The target is a stress-response A/B barrel domain-containing protein from Gammaproteobacteria: MIRHFVFVKFKDSLSDADVAEMVRLFARMADEIDEVAAFEYGPNNSTEGLTKGLEHCFNLTFATVADRDAYLPHPKHEAFKDVFVPTIADVMVFDYEVAE

The starting antibody Fv (numbered sequentially per chain, with H: for heavy, L: for light and no prefix for target residues): VH: QVQLVQSGAEVKKPGSSVKVSCKASGGSFTVVYISWVRQAPGQGLEYLGWILVLASVKKYNEKFKGRVTITADKSTSTAYMELSSLRSEDTAVYYCARKDLPKRGEYEPKMYWGQGTMVTVSS VL: DVVMTQSPLSLPVTLGQPASISCRSSQSIVNRDGFTKLYWFQQRPGQSPRRLIYKVSNRDSGVPDRFSGSGSGTDFTLKISRVEAEDVGVYYCMQSLNFKYTFGQGTKLEIK

Folding the sequences together gives this model.
Amino acid sequence: MIRHFVFVKFKDSLSDADVAEMVRLFARMADEIDEVAAFEYGPNNSTEGLTKGLEHCFNLTFATVADRDAYLPHPKHEAFKDVFVPTIADVMVFDYEVAE
Amino acid sequence: QVQLVQSGAEVKKPGSSVKVSCKASGGSFTVVYISWVRQAPGQGLEYLGWILVLASVKKYNEKFKGRVTITADKSTSTAYMELSSLRSEDTAVYYCARKDLPKRGEYEPKMYWGQGTMVTVSS
Amino acid sequence: DVVMTQSPLSLPVTLGQPASISCRSSQSIVNRDGFTKLYWFQQRPGQSPRRLIYKVSNRDSGVPDRFSGSGSGTDFTLKISRVEAEDVGVYYCMQSLNFKYTFGQGTKLEIK
């Protein structure tokens, strides 16, 4: 099982309503791609001041490495990125395999 | 049905500016690209720039950077292209084009074009 | 900037016969995720442009199946299997890598 984390700083020009629309569209893209087993989103609620400006977190779960690898070049993921990438100022991606 | 209706033809003097409007009807006017393309008489298509209406995110062709300004107004569903310091070489038909996010089940958004606006620059 | 070069620039075709238009990019137009950002447009006389093909080979909605796109690397082709009178116009390839758009010079298709 793979956890795929995307930490985002949106461009300053986005209003709160603009950000909410991006979150909705991310969720829709994840729902439309069969390889995505789960989707979560949350804004930062840590008070430690250590986010490095990345105040928004998207988390996708994949059952297998193969599912994650099929997601990355998926046409619906590409179409979503055409809208999403221009709206972000910075991003960090972190993947790991769930160990037990 | 999405439609794009552009403002009427304009005749301008060299050194002046022109602002062409592109009014959208049908569909939401937020998560859309509005691109601007021009065509000089007897010539090919030339890209000017685009705006992602959501948050006014923009990109310009470097050839026109400093002379072209692209804007959008969500409340009127209208995009604008302003070209300043006009020259005779700017005489062209100016098109707006719209690309939305794909609908559920689509792999590529539909693309819609305005009817074009003739801008003539002459002394 | 990526330069798109079309050939031929003028293409007289007999009605009902096939037509083929070539487009070459000055560098790769494949994005990070493996999509080739190559598009074909048609402009009929006196009309606005219309997208025919997206991402090399995918027909846009409402485009007849006699239109097909192919290619890889830097070499791309638009084919019309049987030219009809309504196909008269100018055809453009376009690339959109890195959200920068450039057109080829256009190919004027005429019935001879």

All structures and outcomes here are computed predictions, not experimental measurements.

L:D33M, in CDR-L1, is predicted to bind about as tightly as the starting design, which remains the current lead. The aspartate forms a salt bridge with target K81 but also sits near the negative charge of E78. Methionine has no reliable placement in the model, but removing the charge may give up attraction and repulsion in similar measure.

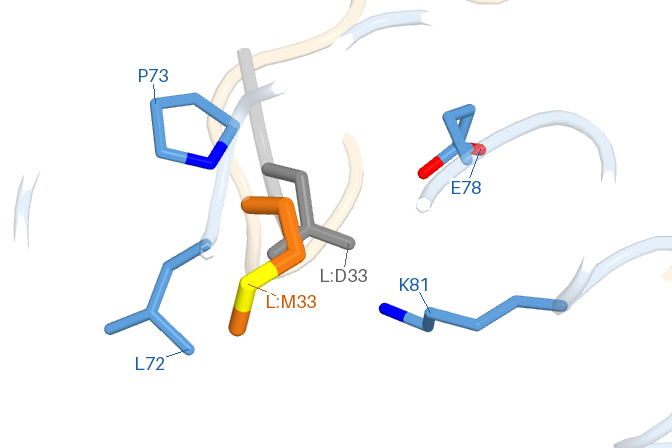
L:D33M near target L72, P73, E78 and K81, with the old side chain in gray, the new one in orange and target residues in blue. Each close-up shows one of several predicted models, with close polar atoms joined by dashes; some don't hold up in repeat predictions, and the text doesn't count them.

With H:A55D in CDR-H2, the Fv is predicted to bind more weakly. The alanine rests against target L14, and its backbone hydrogen-bonds to S13. The aspartate's position is uncertain, though both its extra size and a negative charge near target D18 could count against it.

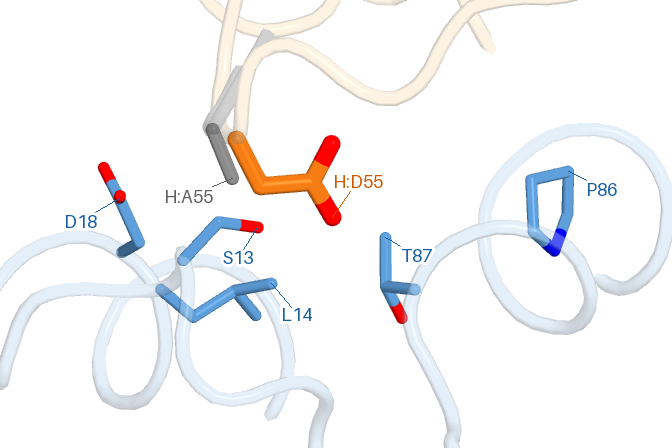
H:A55D overlaid on the starting pose, with target S13, L14, D18, P86 and T87.

H:W50F, also in CDR-H2, weakens predicted binding. Tryptophan lies against target P86, a favorable pairing of a broad aromatic face with a proline ring. Phenylalanine cannot be placed with confidence, but its smaller ring plausibly covers the proline less well.

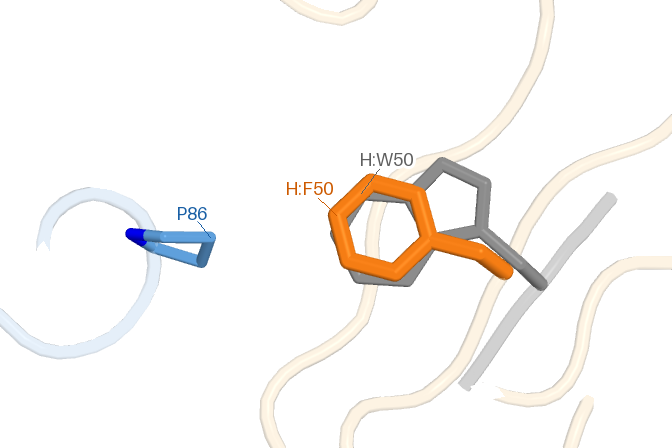
H:W50F beside target P86.

The H:A55I variant is predicted to bind more weakly than the current lead. Isoleucine might seem a natural partner for target L14, which alanine already touches, yet the model gives it no dependable position. Since it is uncharged, the likelier problem is fitting a branched side chain where the backbone approaches S13.

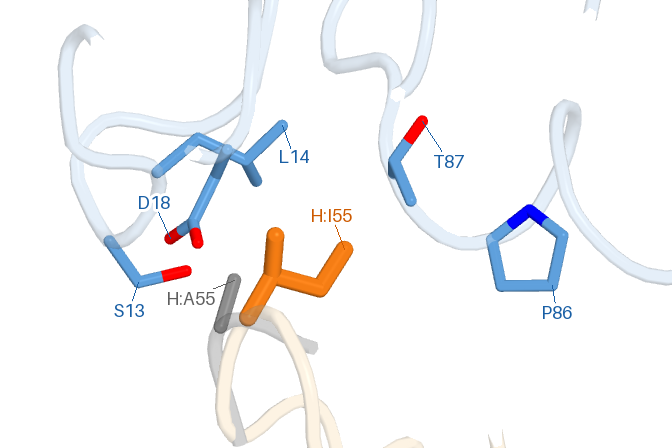
H:A55I superimposed on the starting pose, near target S13, L14, D18, P86 and T87.

For H:W50I, the prediction is weaker binding. Isoleucine keeps the position hydrophobic but has no flat ring to lay against target P86, and its own contacts are unresolved. Together with the phenylalanine result, this suggests that tryptophan's size and shape matter more than hydrophobicity alone.

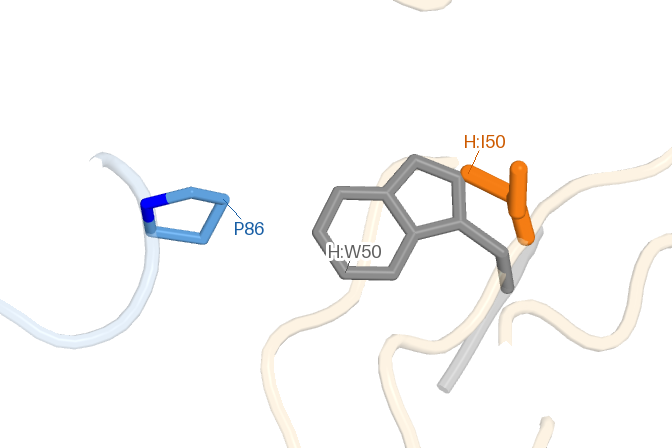
H:W50I next to target P86.

H:A55Q is predicted to bind more weakly, so the starting design is still the current lead. Glutamine is neutral, flexible and able to hydrogen-bond, but it takes no well-defined position by target S13 and L14. With acidic, hydrophobic and neutral polar replacements all doing worse than alanine, limited room is the simplest inference.

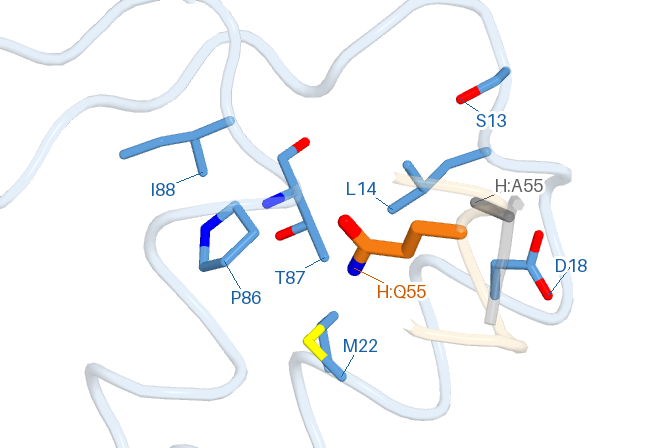
H:A55Q laid over the starting pose, among target S13, L14, D18, M22, P86, T87 and I88.

H:L101Y, in CDR-H3, is predicted to bind far more tightly and becomes the current lead. Leucine touches target L25 and V83, while tyrosine keeps both and also reaches R28 and F80. The larger ring probably fills this mostly hydrophobic patch between helices more completely, and aromatic rings pair well with both arginine and phenylalanine.

The surroundings adjust too. H:L52 now packs against target V83 as H:Y33 loses that contact, and H:E106 gains a backbone hydrogen bond to K76. Some of the benefit may come from these shifts.

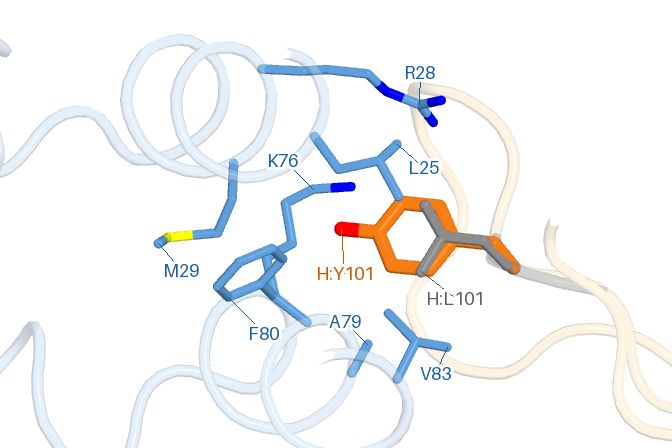
H:L101Y among target L25, R28, M29, K76, A79, F80 and V83.

Applied to that lead, H:Y101R makes predicted binding far weaker. Arginine finds no convincing placement where tyrosine meets target L25, R28, F80 and V83. It has plenty of length, but it would bring a positive charge into a largely nonpolar site next to R28, which is probably costly.

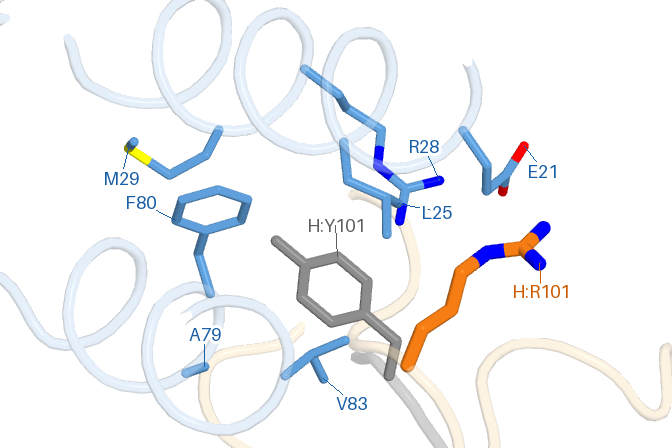
H:Y101R with target E21, L25, R28, M29, A79, F80 and V83.

H:Y101V is predicted to bind far more weakly, and tyrosine stays. Valine still touches target L25 and V83 but no longer reaches R28 or F80. The H:L52 contact with V83 and the H:E106 hydrogen bond to K76 disappear, while H:E108 comes close to the like charge of D82. H:Y33 gains packing against V83 and P86, evidently too little to compensate. Position H:101 appears to need reach as well as nonpolar character.

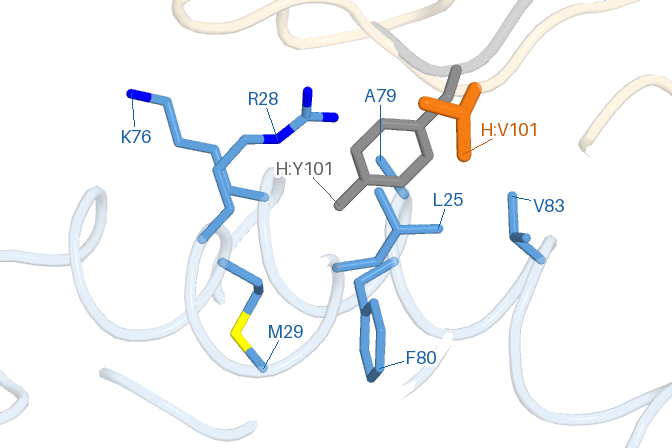
H:Y101V surrounded by target L25, R28, M29, K76, A79, F80 and V83.

In CDR-L1, L:F35N leaves predicted binding essentially unchanged and is not carried forward. Phenylalanine lies against target P73 and E78. Asparagine keeps touching E78 and hydrogen-bonds to both it and the P73 backbone, while H:V57 picks up T87 and L:D33 picks up L72. On this polar stretch, trading aromatic packing for hydrogen bonds seems to come out even.

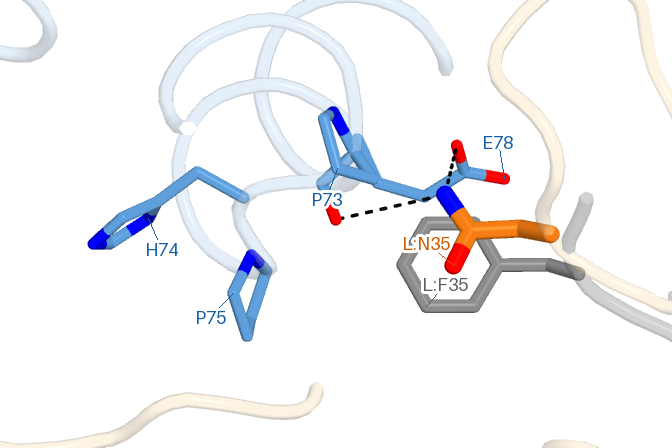
L:F35N alongside target P73, H74, P75 and E78.

The CDR-H1 substitution H:T30Y is predicted to bind more tightly, and it joins H:L101Y in the current lead. Threonine makes no consistent contact with the target, whereas tyrosine hydrogen-bonds to D18 and packs against E21. A long ring with a polar tip seems well suited to reaching this acidic helix surface. The salt bridge between framework residue H:K74 and target D18 is lost, but the new contacts apparently outweigh it.

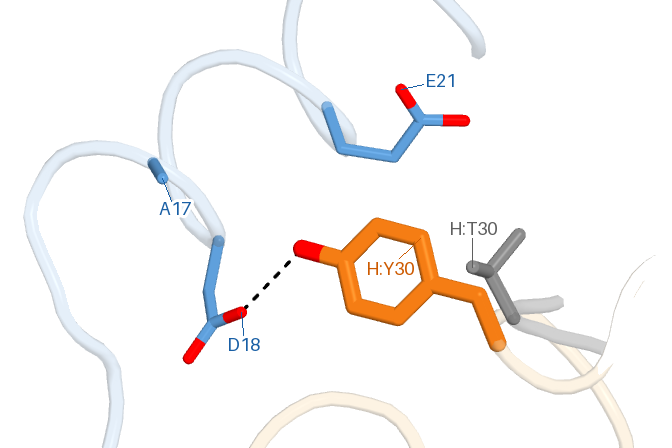
H:T30Y by target A17, D18 and E21.

H:A55G tightens predicted binding and is kept in the current lead with both tyrosines. In the preceding lead, alanine packs against target L14 and D18. Glycine instead makes backbone hydrogen bonds to S13 and D18, and nearby H:V57 gains contact with T87. Dropping the methyl group may let the loop settle closer or adopt a more suitable backbone shape. Either reading fits the weaker predictions for aspartate, isoleucine and glutamine, although those substitutions are made on the starting design.

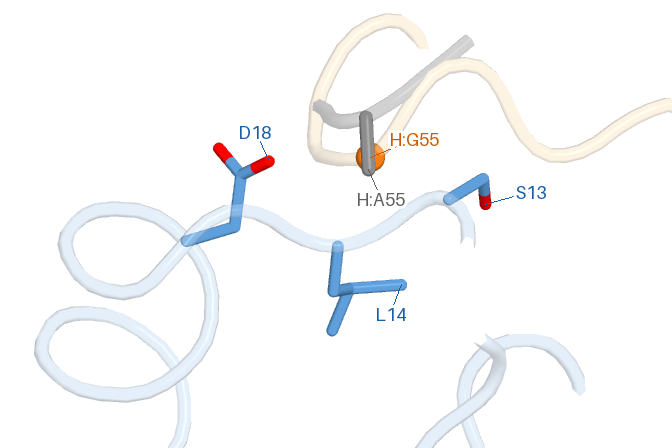
H:A55G with target S13, L14 and D18.

H:Y33N, in CDR-H1, makes no appreciable difference to predicted binding, so the current lead keeps its tyrosine. That side chain hydrogen-bonds to the backbone of target D82, while asparagine has no stable contact. The bond may add little net energy, perhaps because water can satisfy the same groups.

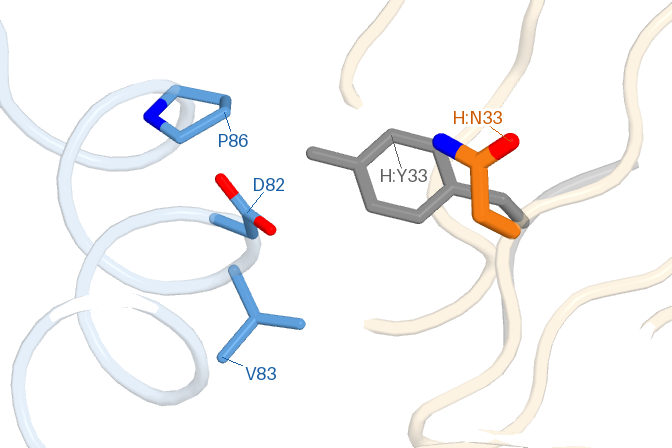
H:Y33N near target D82, V83 and P86.

L:D33Y is predicted to bind about as well as the current lead and is not adopted. Packing against target L72 and K81 replaces the aspartate's salt bridge to K81 and its unfavorable approach to E78. As with methionine, gains and losses appear to balance, suggesting a tolerant position.

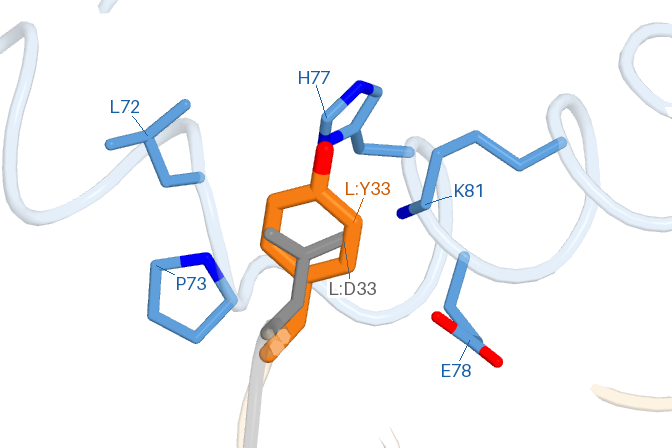
L:D33Y beside target L72, P73, H77, E78 and K81.

With L:K37N in CDR-L1, predicted binding holds level and the current lead is unchanged. Lysine forms salt bridges with target E78 and D82, and asparagine makes no persistent contact in their place. The contacts alone do not explain this outcome. One possibility is that the cost of stripping water from these charges offsets most of their attraction.

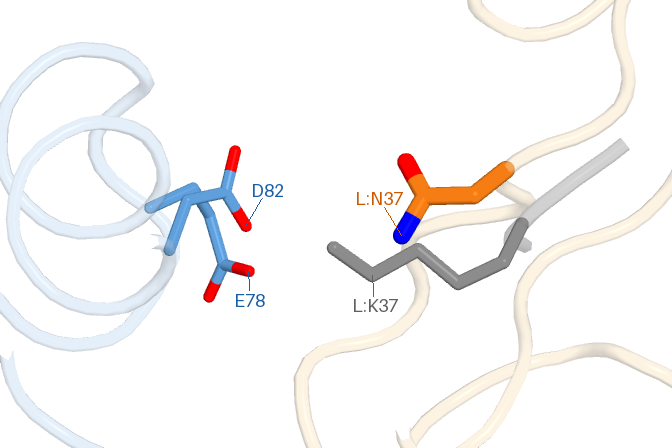
L:K37N with target E78 and D82.

The CDR-H3 variant H:E106D is predicted to bind with similar strength, and glutamate is retained. Glutamate hydrogen-bonds to target K76 through its backbone, whereas aspartate only grazes that residue. Neither the bond nor the longer side chain seems to contribute much.

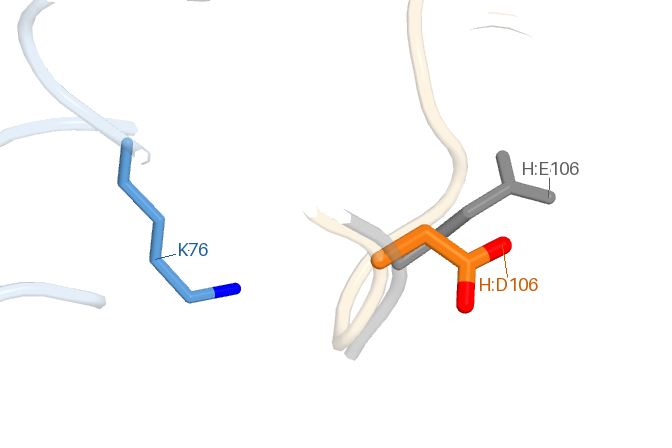
H:E106D next to target K76.

H:R104K, in the same loop, has little effect on predicted binding and leaves the current lead in place. Arginine forms salt bridges with target D31 and E32 and packs against E32 and R28, but that also puts it near the positive charge of R28. Lysine only brushes R28 and E32, so the lost attraction may be offset by reduced repulsion.

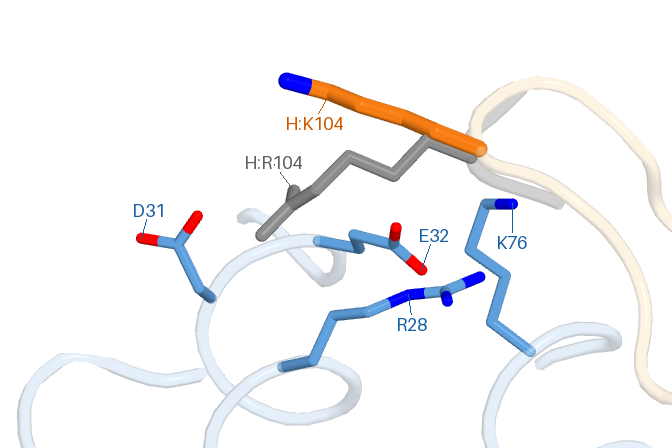
H:R104K near target R28, D31, E32 and K76.

The best-ranked design overall is H:T30Y+H:A55G+H:L101Y, which has a confidently modelled interface and is predicted to bind far more tightly than the start: VH: QVQLVQSGAEVKKPGSSVKVSCKASGGSFYVVYISWVRQAPGQGLEYLGWILVLGSVKKYNEKFKGRVTITADKSTSTAYMELSSLRSEDTAVYYCARKDYPKRGEYEPKMYWGQGTMVTVSS VL: DVVMTQSPLSLPVTLGQPASISCRSSQSIVNRDGFTKLYWFQQRPGQSPRRLIYKVSNRDSGVPDRFSGSGSGTDFTLKISRVEAEDVGVYYCMQSLNFKYTFGQGTKLEIK

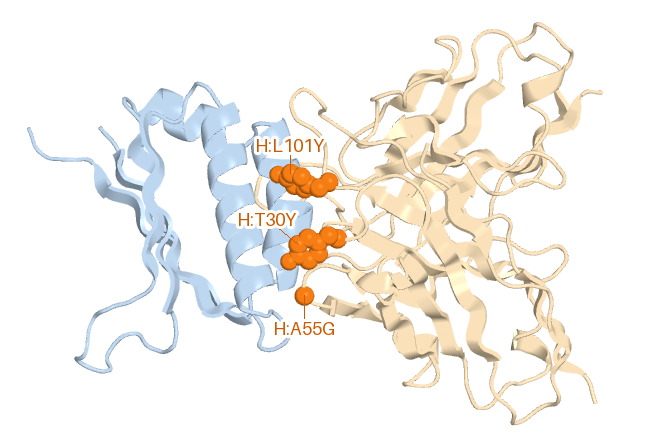
The whole final complex, with the target in pale blue, the binder in pale orange and the side chains that differ from the start as orange spheres.

Against this target, the predictions most strongly favor a large aromatic side chain at H:101, where tyrosine spans target L25, R28, F80 and V83. Leucine, valine and arginine all rank far below it. They also favor tyrosine at H:30 to reach D18 and E21, tryptophan at H:50 to cover P86, and glycine at H:55 so that the backbone can meet S13 and D18. Around these, H:V31, H:L52, H:L54, H:V57 and L:F99 supply further packing in the model, though no variant tests them.

The predictions are much less selective at H:33, H:104, H:106, L:33, L:35 and L:37, where the single substitutions tried change little even when a salt bridge or hydrogen bond is lost. What they advise against is a small aliphatic or positively charged residue at H:101, a smaller hydrophobe at H:50, and added bulk at H:55.